# Designing a minibinder for a cadherin-like beta sandwich domain

The target was a cadherin-like beta sandwich domain-containing protein from Actinomycetes.

Target sequence: MAKPLSIIPRIRGSIVPKNFKTISVTVSAGASTGTATVTAGSLVLGIYPAGNQDQFVDNVAISSTTLTVTLAANATAANQYKVTILEP

Starting binder: GSKLVVDIFALNLDTGKWRKYELIIYSDGTVKAYRIDDNGNKTPLPVDPEEVNEAIKNGYYSSRSLNLDDEEDQYAIAAAATAYMEDKGLFDSD

This is the structural model for those sequences.
């Protein structure tokens, strides 16, 4: 069992550093979307697989505090992703 | 800039102890990473530059070319590389 860590990366030389972090999003088997809660005003930096991936990612979007990963088709088994975000 | 330097602070939430790391990404694709001890001594971490650069490319959510002088691209590159290292367990290895 992995120990819980808080990872705080900072770009060296930035005068006003912004927080960026990775969050986990699961799309359940049979579903085409998965969600996570984020700070309002966050931006998506990237997404990549963190386990099973049996569908292409169609979209990653943030509306208010909800980040949604949408797949091109329903997941066959649970698909797991890590999404990198930039916080306001 | 010809390189991007990311300082990484990892807090173990169970013990309250910090570990410090340094990640350096060069425009030529070279990647170096180190654990920094309390005296400032650097111990190299086993990163594969090809795997890091693949993580950066695969995690990039924009169609534009990455530019190390562009602030938004710096964050995207830093986030992808940091997430890769976290996924490989480089911050929580004993």
């Amino acid at each position: 069992m992995a120990k819980p860590l808080s990872i705080i990366p900072r770009i060296r030389g930035s005068i006003v550093p912004k927080n960026f972090k990775t969050i986990s999003v699961t799309v359940s088997a049979g579903a085409s979307t998965g969600t996570a809660t984020v700070t309002a005003g966050s931006l998506v930096l990237g997404i990549y697989p963190a386990g099973n991936q049996d569908q292409f990612v169609d979209n990653v979007a943030i509306s208010s505090t909800t980040l949604t990963v949408t797949l091109a088709a329903n997941a066959t088994a649970a698909n797991q992703y890590k999404v990198t975000i930039l916080e306001p | 800039g010809s390189k991007l330097v990311v300082d990484i602070f990892a807090l173990n939430l169970d013990t309250g102890k910090w570990r410090k790391y340094e990640l350096i990404i060069y425009s030529d694709g070279t990647v170096k990473a180190y654990r920094i001890d309390d005296n400032g001594n650097k111990t190299p971490l086993p990163v594969d530059p090809e795997e890091v650069n693949e993580a950066i490319k695969n995690g990039y959510y924009s169609s534009r070319s990455l530019n190390l002088d562009d602030e938004e691209d710096q964050y995207a590159i830093a986030a992808a590389a940091t997430a890769y290292m976290e996924d490989k367990g480089l911050f929580d290895s004993d």

All structures and effects described here were computed, and none was measured experimentally.

## Helix 2 and strand 1

The first variant, p.Glu86Leu, was predicted to weaken binding. Binder Glu86, in helix 2, had only grazed target Ile7 and Thr22, and with leucine the binder could not be placed reliably. Such light contacts did not explain the loss, and the starting design remained the baseline.

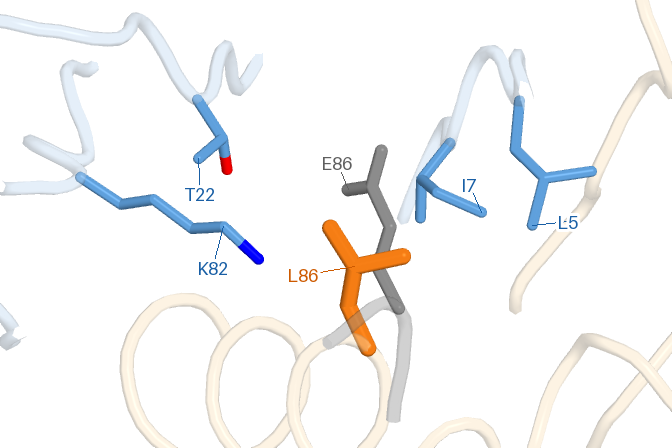
The p.Glu86Leu substitution near target Leu5, Ile7, Thr22 and Lys82, with the old side chain gray, the new one orange and target residues blue. The close-ups each come from a single predicted structure, whose polar contacts are dashed; the text follows the consensus of the predictions, so the two can differ.

The combination p.Ile8Asn/p.Thr82His/p.Phe91Glu was expected to hurt. Binder Ile8 in strand 1 and Thr82 in helix 2 had both rested on target Pro9, and loop residue Phe91 on target Ile7. The variant's position was uncertain, perhaps because polar replacements suited these nonpolar surfaces poorly.

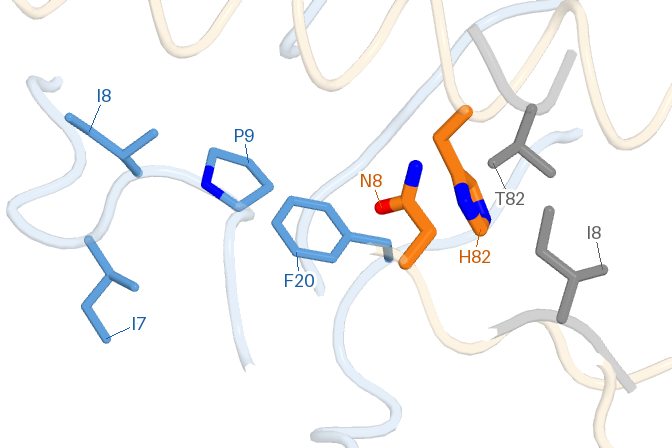
The p.Ile8Asn and p.Thr82His substitutions beside target Ile7, Ile8, Pro9 and Phe20.

Predicted binding was also weaker with p.Asp7Glu/p.Ile8Val/p.Thr82Ile. In strand 1, binder Asp7 had formed a backbone hydrogen bond with target Arg10 and a salt bridge with target Arg12. Lengthening this acid while reshaping both contacts with target Pro9 left no dependable complex, although the individual effects could not be separated.

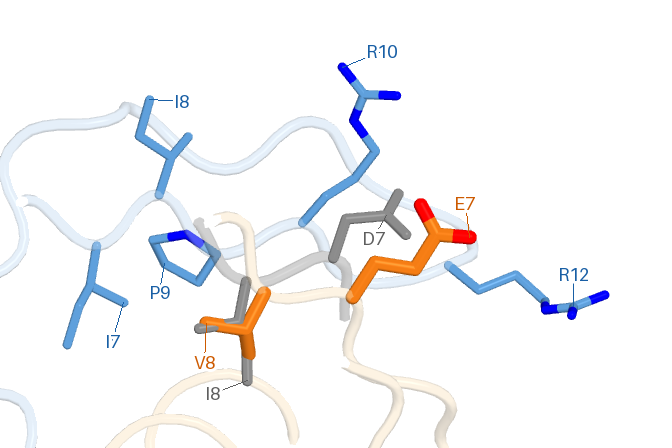
The p.Asp7Glu and p.Ile8Val substitutions along target Ile7 to Arg10 and Arg12.

Next, p.Phe9Lys/p.Gln74Leu/p.Ala79Leu was computed to be unfavorable and was dropped. Binder Phe9 had paired its backbone with target Ile8. In helix 2, Gln74 had brushed target Ile11, and Ala79 had sat against target Phe20 and Thr84. No clear binding geometry emerged, with crowding at position 79 one possible cause.

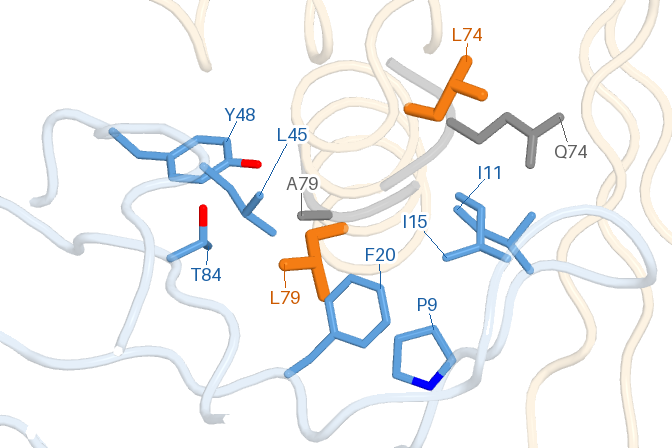
The p.Gln74Leu and p.Ala79Leu substitutions near target Ile11, Phe20 and Thr84.

## The loops and helix 1

The loop substitution p.Tyr61Leu left predicted binding about the same and was not kept. Binder Tyr61 had lain against target Val60. The leucine variant's placement was doubtful, so whether the smaller side chain preserved that contact was unknown.

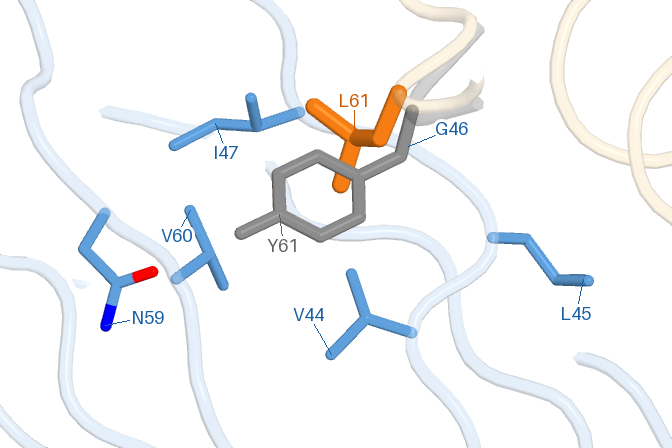
The p.Tyr61Leu substitution near target Ile47, Asn59 and Val60.

In the binder's tail, p.Asp92Glu was predicted to be harmless but offered no advantage, so the baseline stood. Aspartate had skimmed target Lys3 and Leu5, whereas the longer glutamate packed against Leu5. Binder Glu86 also settled against target Ile7, yet these additions made no apparent difference.

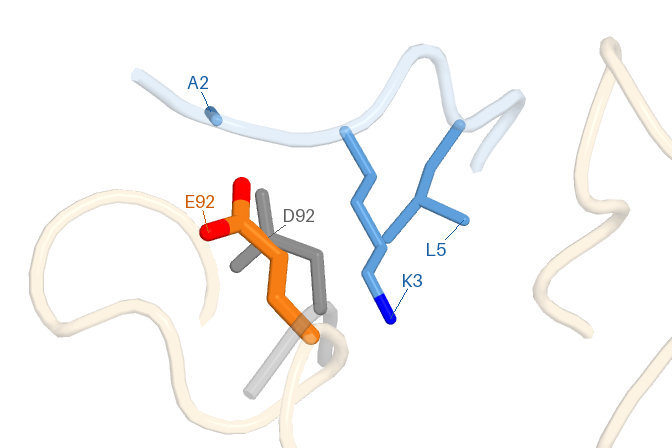
The p.Asp92Glu substitution beside target Ala2, Lys3 and Leu5.

In helix 1, p.Ala55Met was predicted to strengthen binding. Alanine had hardly reached target Tyr48, while methionine packed against it. A long, flexible, nonpolar side chain suits an aromatic surface, which probably outweighed the lost contact between binder Leu13 and target Ser6. This variant became the baseline.

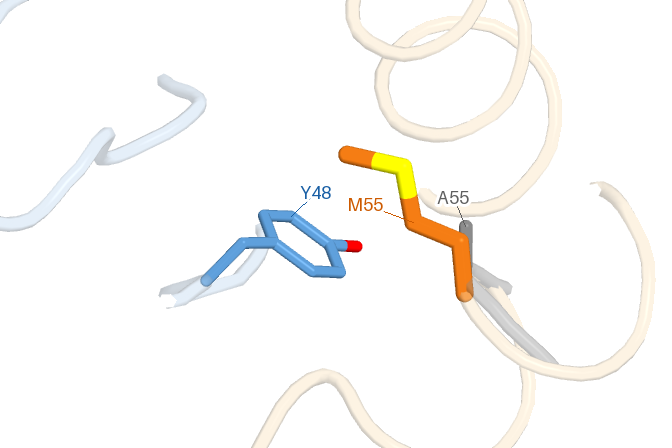
The p.Ala55Met substitution next to target Tyr48.

## Around target Arg12 and Phe20

Predicted binding was far weaker with p.Asp7His. Binder Asp7 had engaged target Arg10 and Arg12, and with histidine no convincing complex formed in the model. A bulkier, mostly neutral ring cannot reproduce a carboxylate's salt bridge to arginine, a likely reason for the loss.

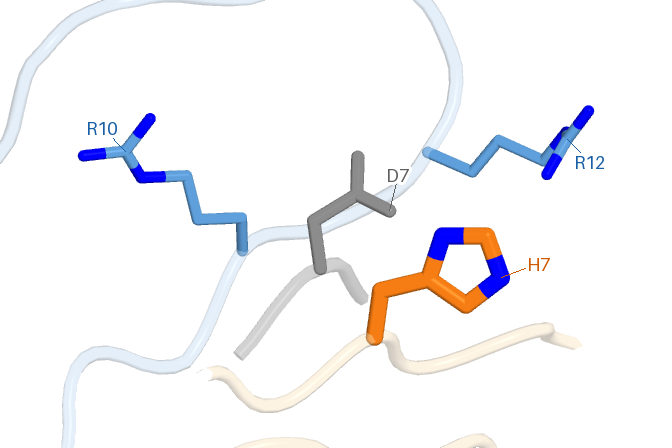
The p.Asp7His substitution facing target Arg10 and Arg12.

The pair p.Met55Arg/p.Tyr75His was expected to hurt badly. Binder Tyr75, in helix 2, had nestled among target Ile11, Lys18, Phe20, Leu45 and Leu86 and hydrogen-bonded to the Lys18 backbone. Histidine offered this largely hydrophobic pocket a smaller, more polar ring, while arginine put a charge where Met55 had met target Tyr48. Either might have caused the variant's uncertain placement.

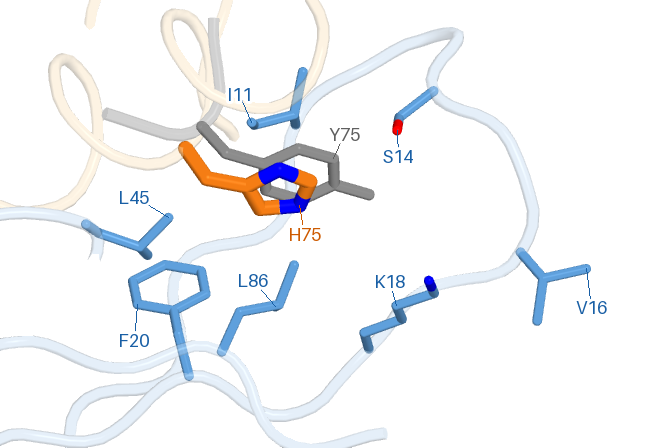
The p.Tyr75His substitution among target Ile11, Lys18, Phe20, Leu45 and Leu86.

On strand 1, p.Phe9Trp was computed to be favorable and entered the baseline. Tryptophan kept the backbone hydrogen bond to target Ile8, and binder Asp7 gained packing against target Arg12. The larger ring may have steadied the paired strands, though its own contacts did not explain the gain.

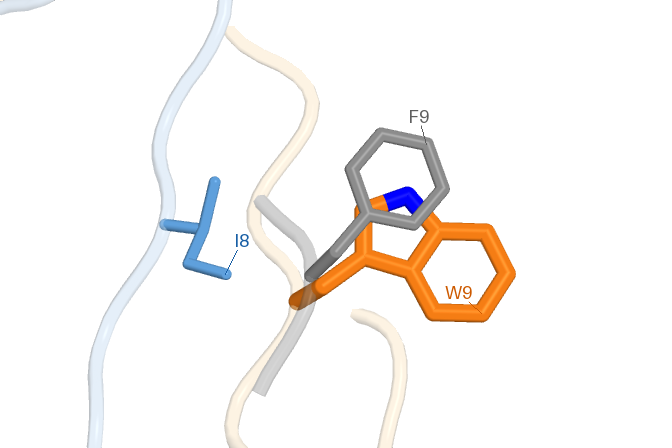
The p.Phe9Trp substitution beside target Ile8.

The variant p.Glu22Arg/p.Ala79Arg was predicted to be very harmful, and its bound arrangement was unresolved. Binder Glu22, in strand 2, had made another salt bridge to target Arg12, so arginine there risked repulsion. The other arginine put bulk and charge where Ala79 had fitted against target Phe20 and Thr84. Either could have been responsible.

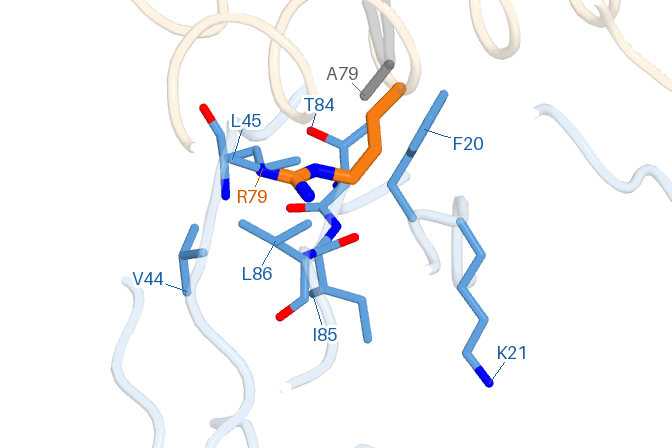
The p.Ala79Arg substitution near target Phe20, Leu45 and Thr84, with the variant laid onto the earlier design's pose.

## The paired strands and the helix 2 pocket

Predicted binding was stronger with p.Asn12His/p.Glu72Leu, and both substitutions were carried forward. In strand 1, Asn12 had only grazed target Pro4 and Leu5, whereas histidine packed on Pro4. In helix 2, Glu72 had brushed target Leu45, and leucine lightly touched target Leu43, Leu45 and Leu86, a plausibly better chemical match.

Nearby, binder Ala10 gained contact with target Pro4 as binder Leu13 and Asp14 lost theirs. Binder Leu11 added a backbone hydrogen bond to target Leu5, and binder Glu86 packed on target Ile7. Neither substitution could be credited alone.

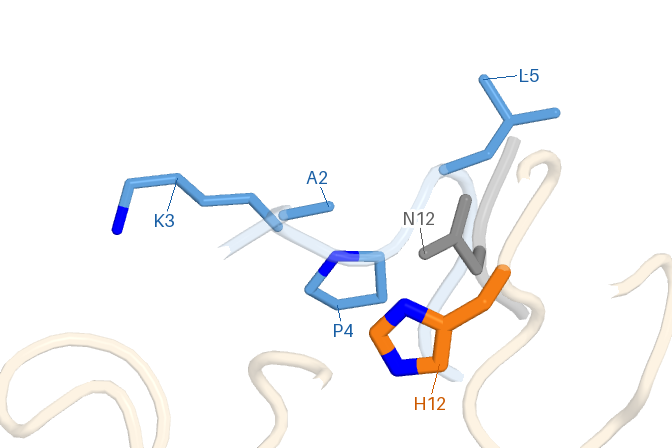
The p.Asn12His substitution beside target Ala2, Lys3, Pro4 and Leu5.

The pair p.Asp7Glu/p.Glu86Thr was computed to be unfavorable. Binder Glu7 retained the backbone bond to target Arg10 and the packing and salt bridge with target Arg12, and binder Thr86 still touched target Ile7. Binder Trp9, however, lost packing against target Arg10. Keeping the charge pair was thus not enough, though which substitution cost more was unclear.

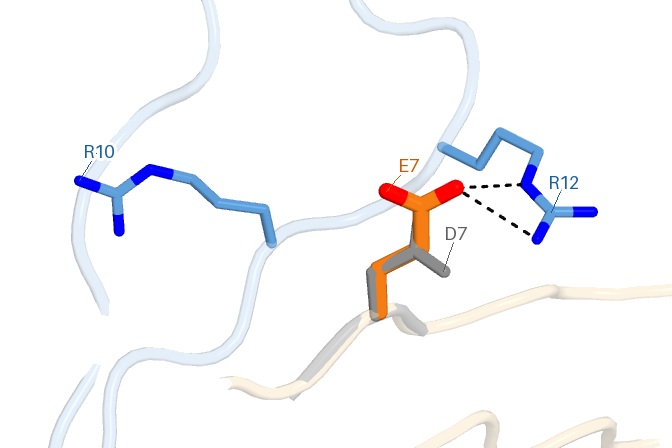
The p.Asp7Glu substitution facing target Arg10 and Arg12.

Combining p.Leu11Met/p.Gly59Ile/p.Tyr75Leu was predicted to weaken binding greatly. Binder Leu11 had made backbone bonds to target Leu5 and Ser6, and loop residue Gly59 one to target Ile47. The variant could not be positioned with confidence. Isoleucine may have restricted the loop, and leucine at 75 lacked tyrosine's reach and hydroxyl for the pocket by target Phe20.

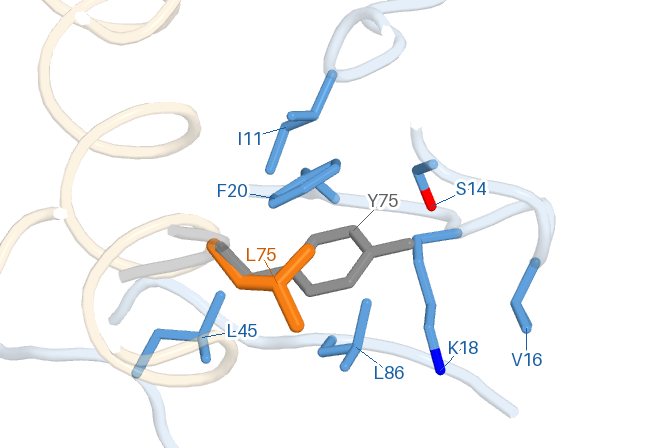
The p.Tyr75Leu substitution among target Ile11, Lys18, Phe20, Leu45 and Leu86.

A similarly large loss of predicted binding followed p.Asp7Asn/p.Leu11Phe/p.Tyr75Val, again without a trustworthy structure. This variant removed a charge facing target Arg12, enlarged the residue paired with target Leu5 and Ser6, and left only a short side chain for the pocket. Each was a plausible contributor.

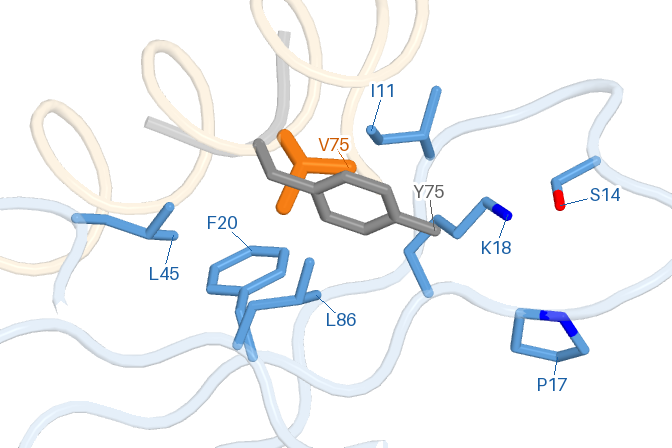
The p.Tyr75Val substitution among target Ile11, Lys18, Phe20, Leu45 and Leu86.

Alone, p.Asp7Asn was also expected to hurt severely, with no well-defined complex. Asparagine is close to aspartate in size but uncharged, so the result pointed to the salt bridge with target Arg12. It also meant that the preceding variant's loss could not be pinned on positions 11 or 75.

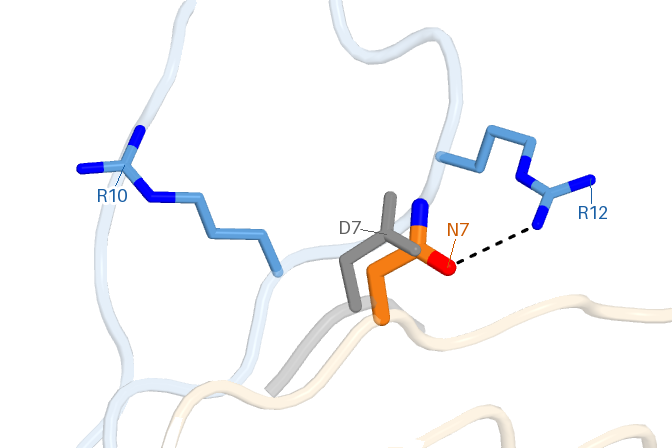
The p.Asp7Asn substitution facing target Arg10 and Arg12.

## The loop between the helices

The variant p.Tyr61Pro/p.Asn67Ser/p.Leu68Phe was predicted to be helpful and became the baseline. Binder Tyr61 had by then only skimmed target Val60, and proline made no lasting target contact. Neither did positions 67 and 68, before or after. Packing was lost between binder Leu4 and target Ile11, and between binder Ala80 and target Tyr48. The contacts did not explain the gain, which may have reflected a better-organized loop.

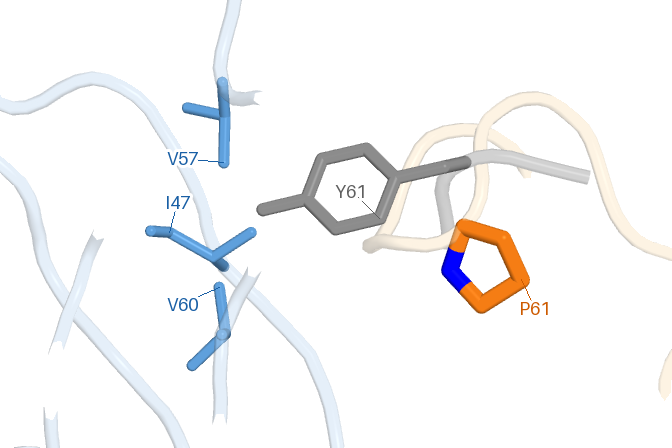
The p.Tyr61Pro substitution near target Ile47, Val57 and Val60.

## The whole interface

This design was the best overall, with a confidently modelled interface and far stronger predicted binding than the start. It carried p.Phe9Trp/p.Asn12His/p.Ala55Met/p.Tyr61Pro/p.Asn67Ser/p.Leu68Phe/p.Glu72Leu.

Final binder: GSKLVVDIWALHLDTGKWRKYELIIYSDGTVKAYRIDDNGNKTPLPVDPEEVNEMIKNGYPSSRSLSFDDELDQYAIAAAATAYMEDKGLFDSD

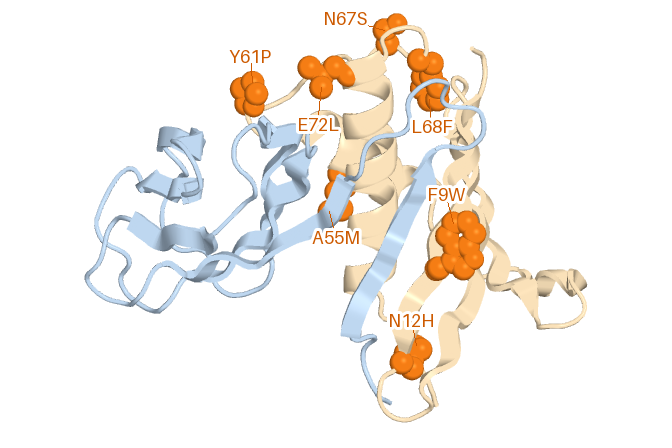
The final complex, with the target pale blue, the binder pale orange and side chains that differ from the start as orange spheres.

The predictions favored a binder strand paired along target Leu5 to Arg12, with aspartate at binder position 7 and, less certainly, glutamate at 22 meeting target Arg12. They preferred tryptophan at 9, beside target Arg10, and methionine at 55, against target Tyr48. His12 with Leu72, and Pro61 with Ser67 and Phe68, were supported only as groups.

In helix 2, the favored designs kept Tyr75 in the hydrophobic pocket and small Ala79 against target Phe20, although neither was changed alone. Binder Ile8 and Thr82 covered target Pro9, and Glu86 and Phe91 covered target Ile7. The final model also used positions never varied: binder Tyr60 against target Ile47 and Val57 to Val60, binder Arg64 bonded to target Leu45 and Tyr48, and binder Asp87 paired with target Lys82.

The clearest change to avoid was loss of the negative charge at binder position 7. The predictions also disfavored leucine at 86 and combinations that shrank Tyr75, enlarged Ala79 or reversed the charge of Glu22.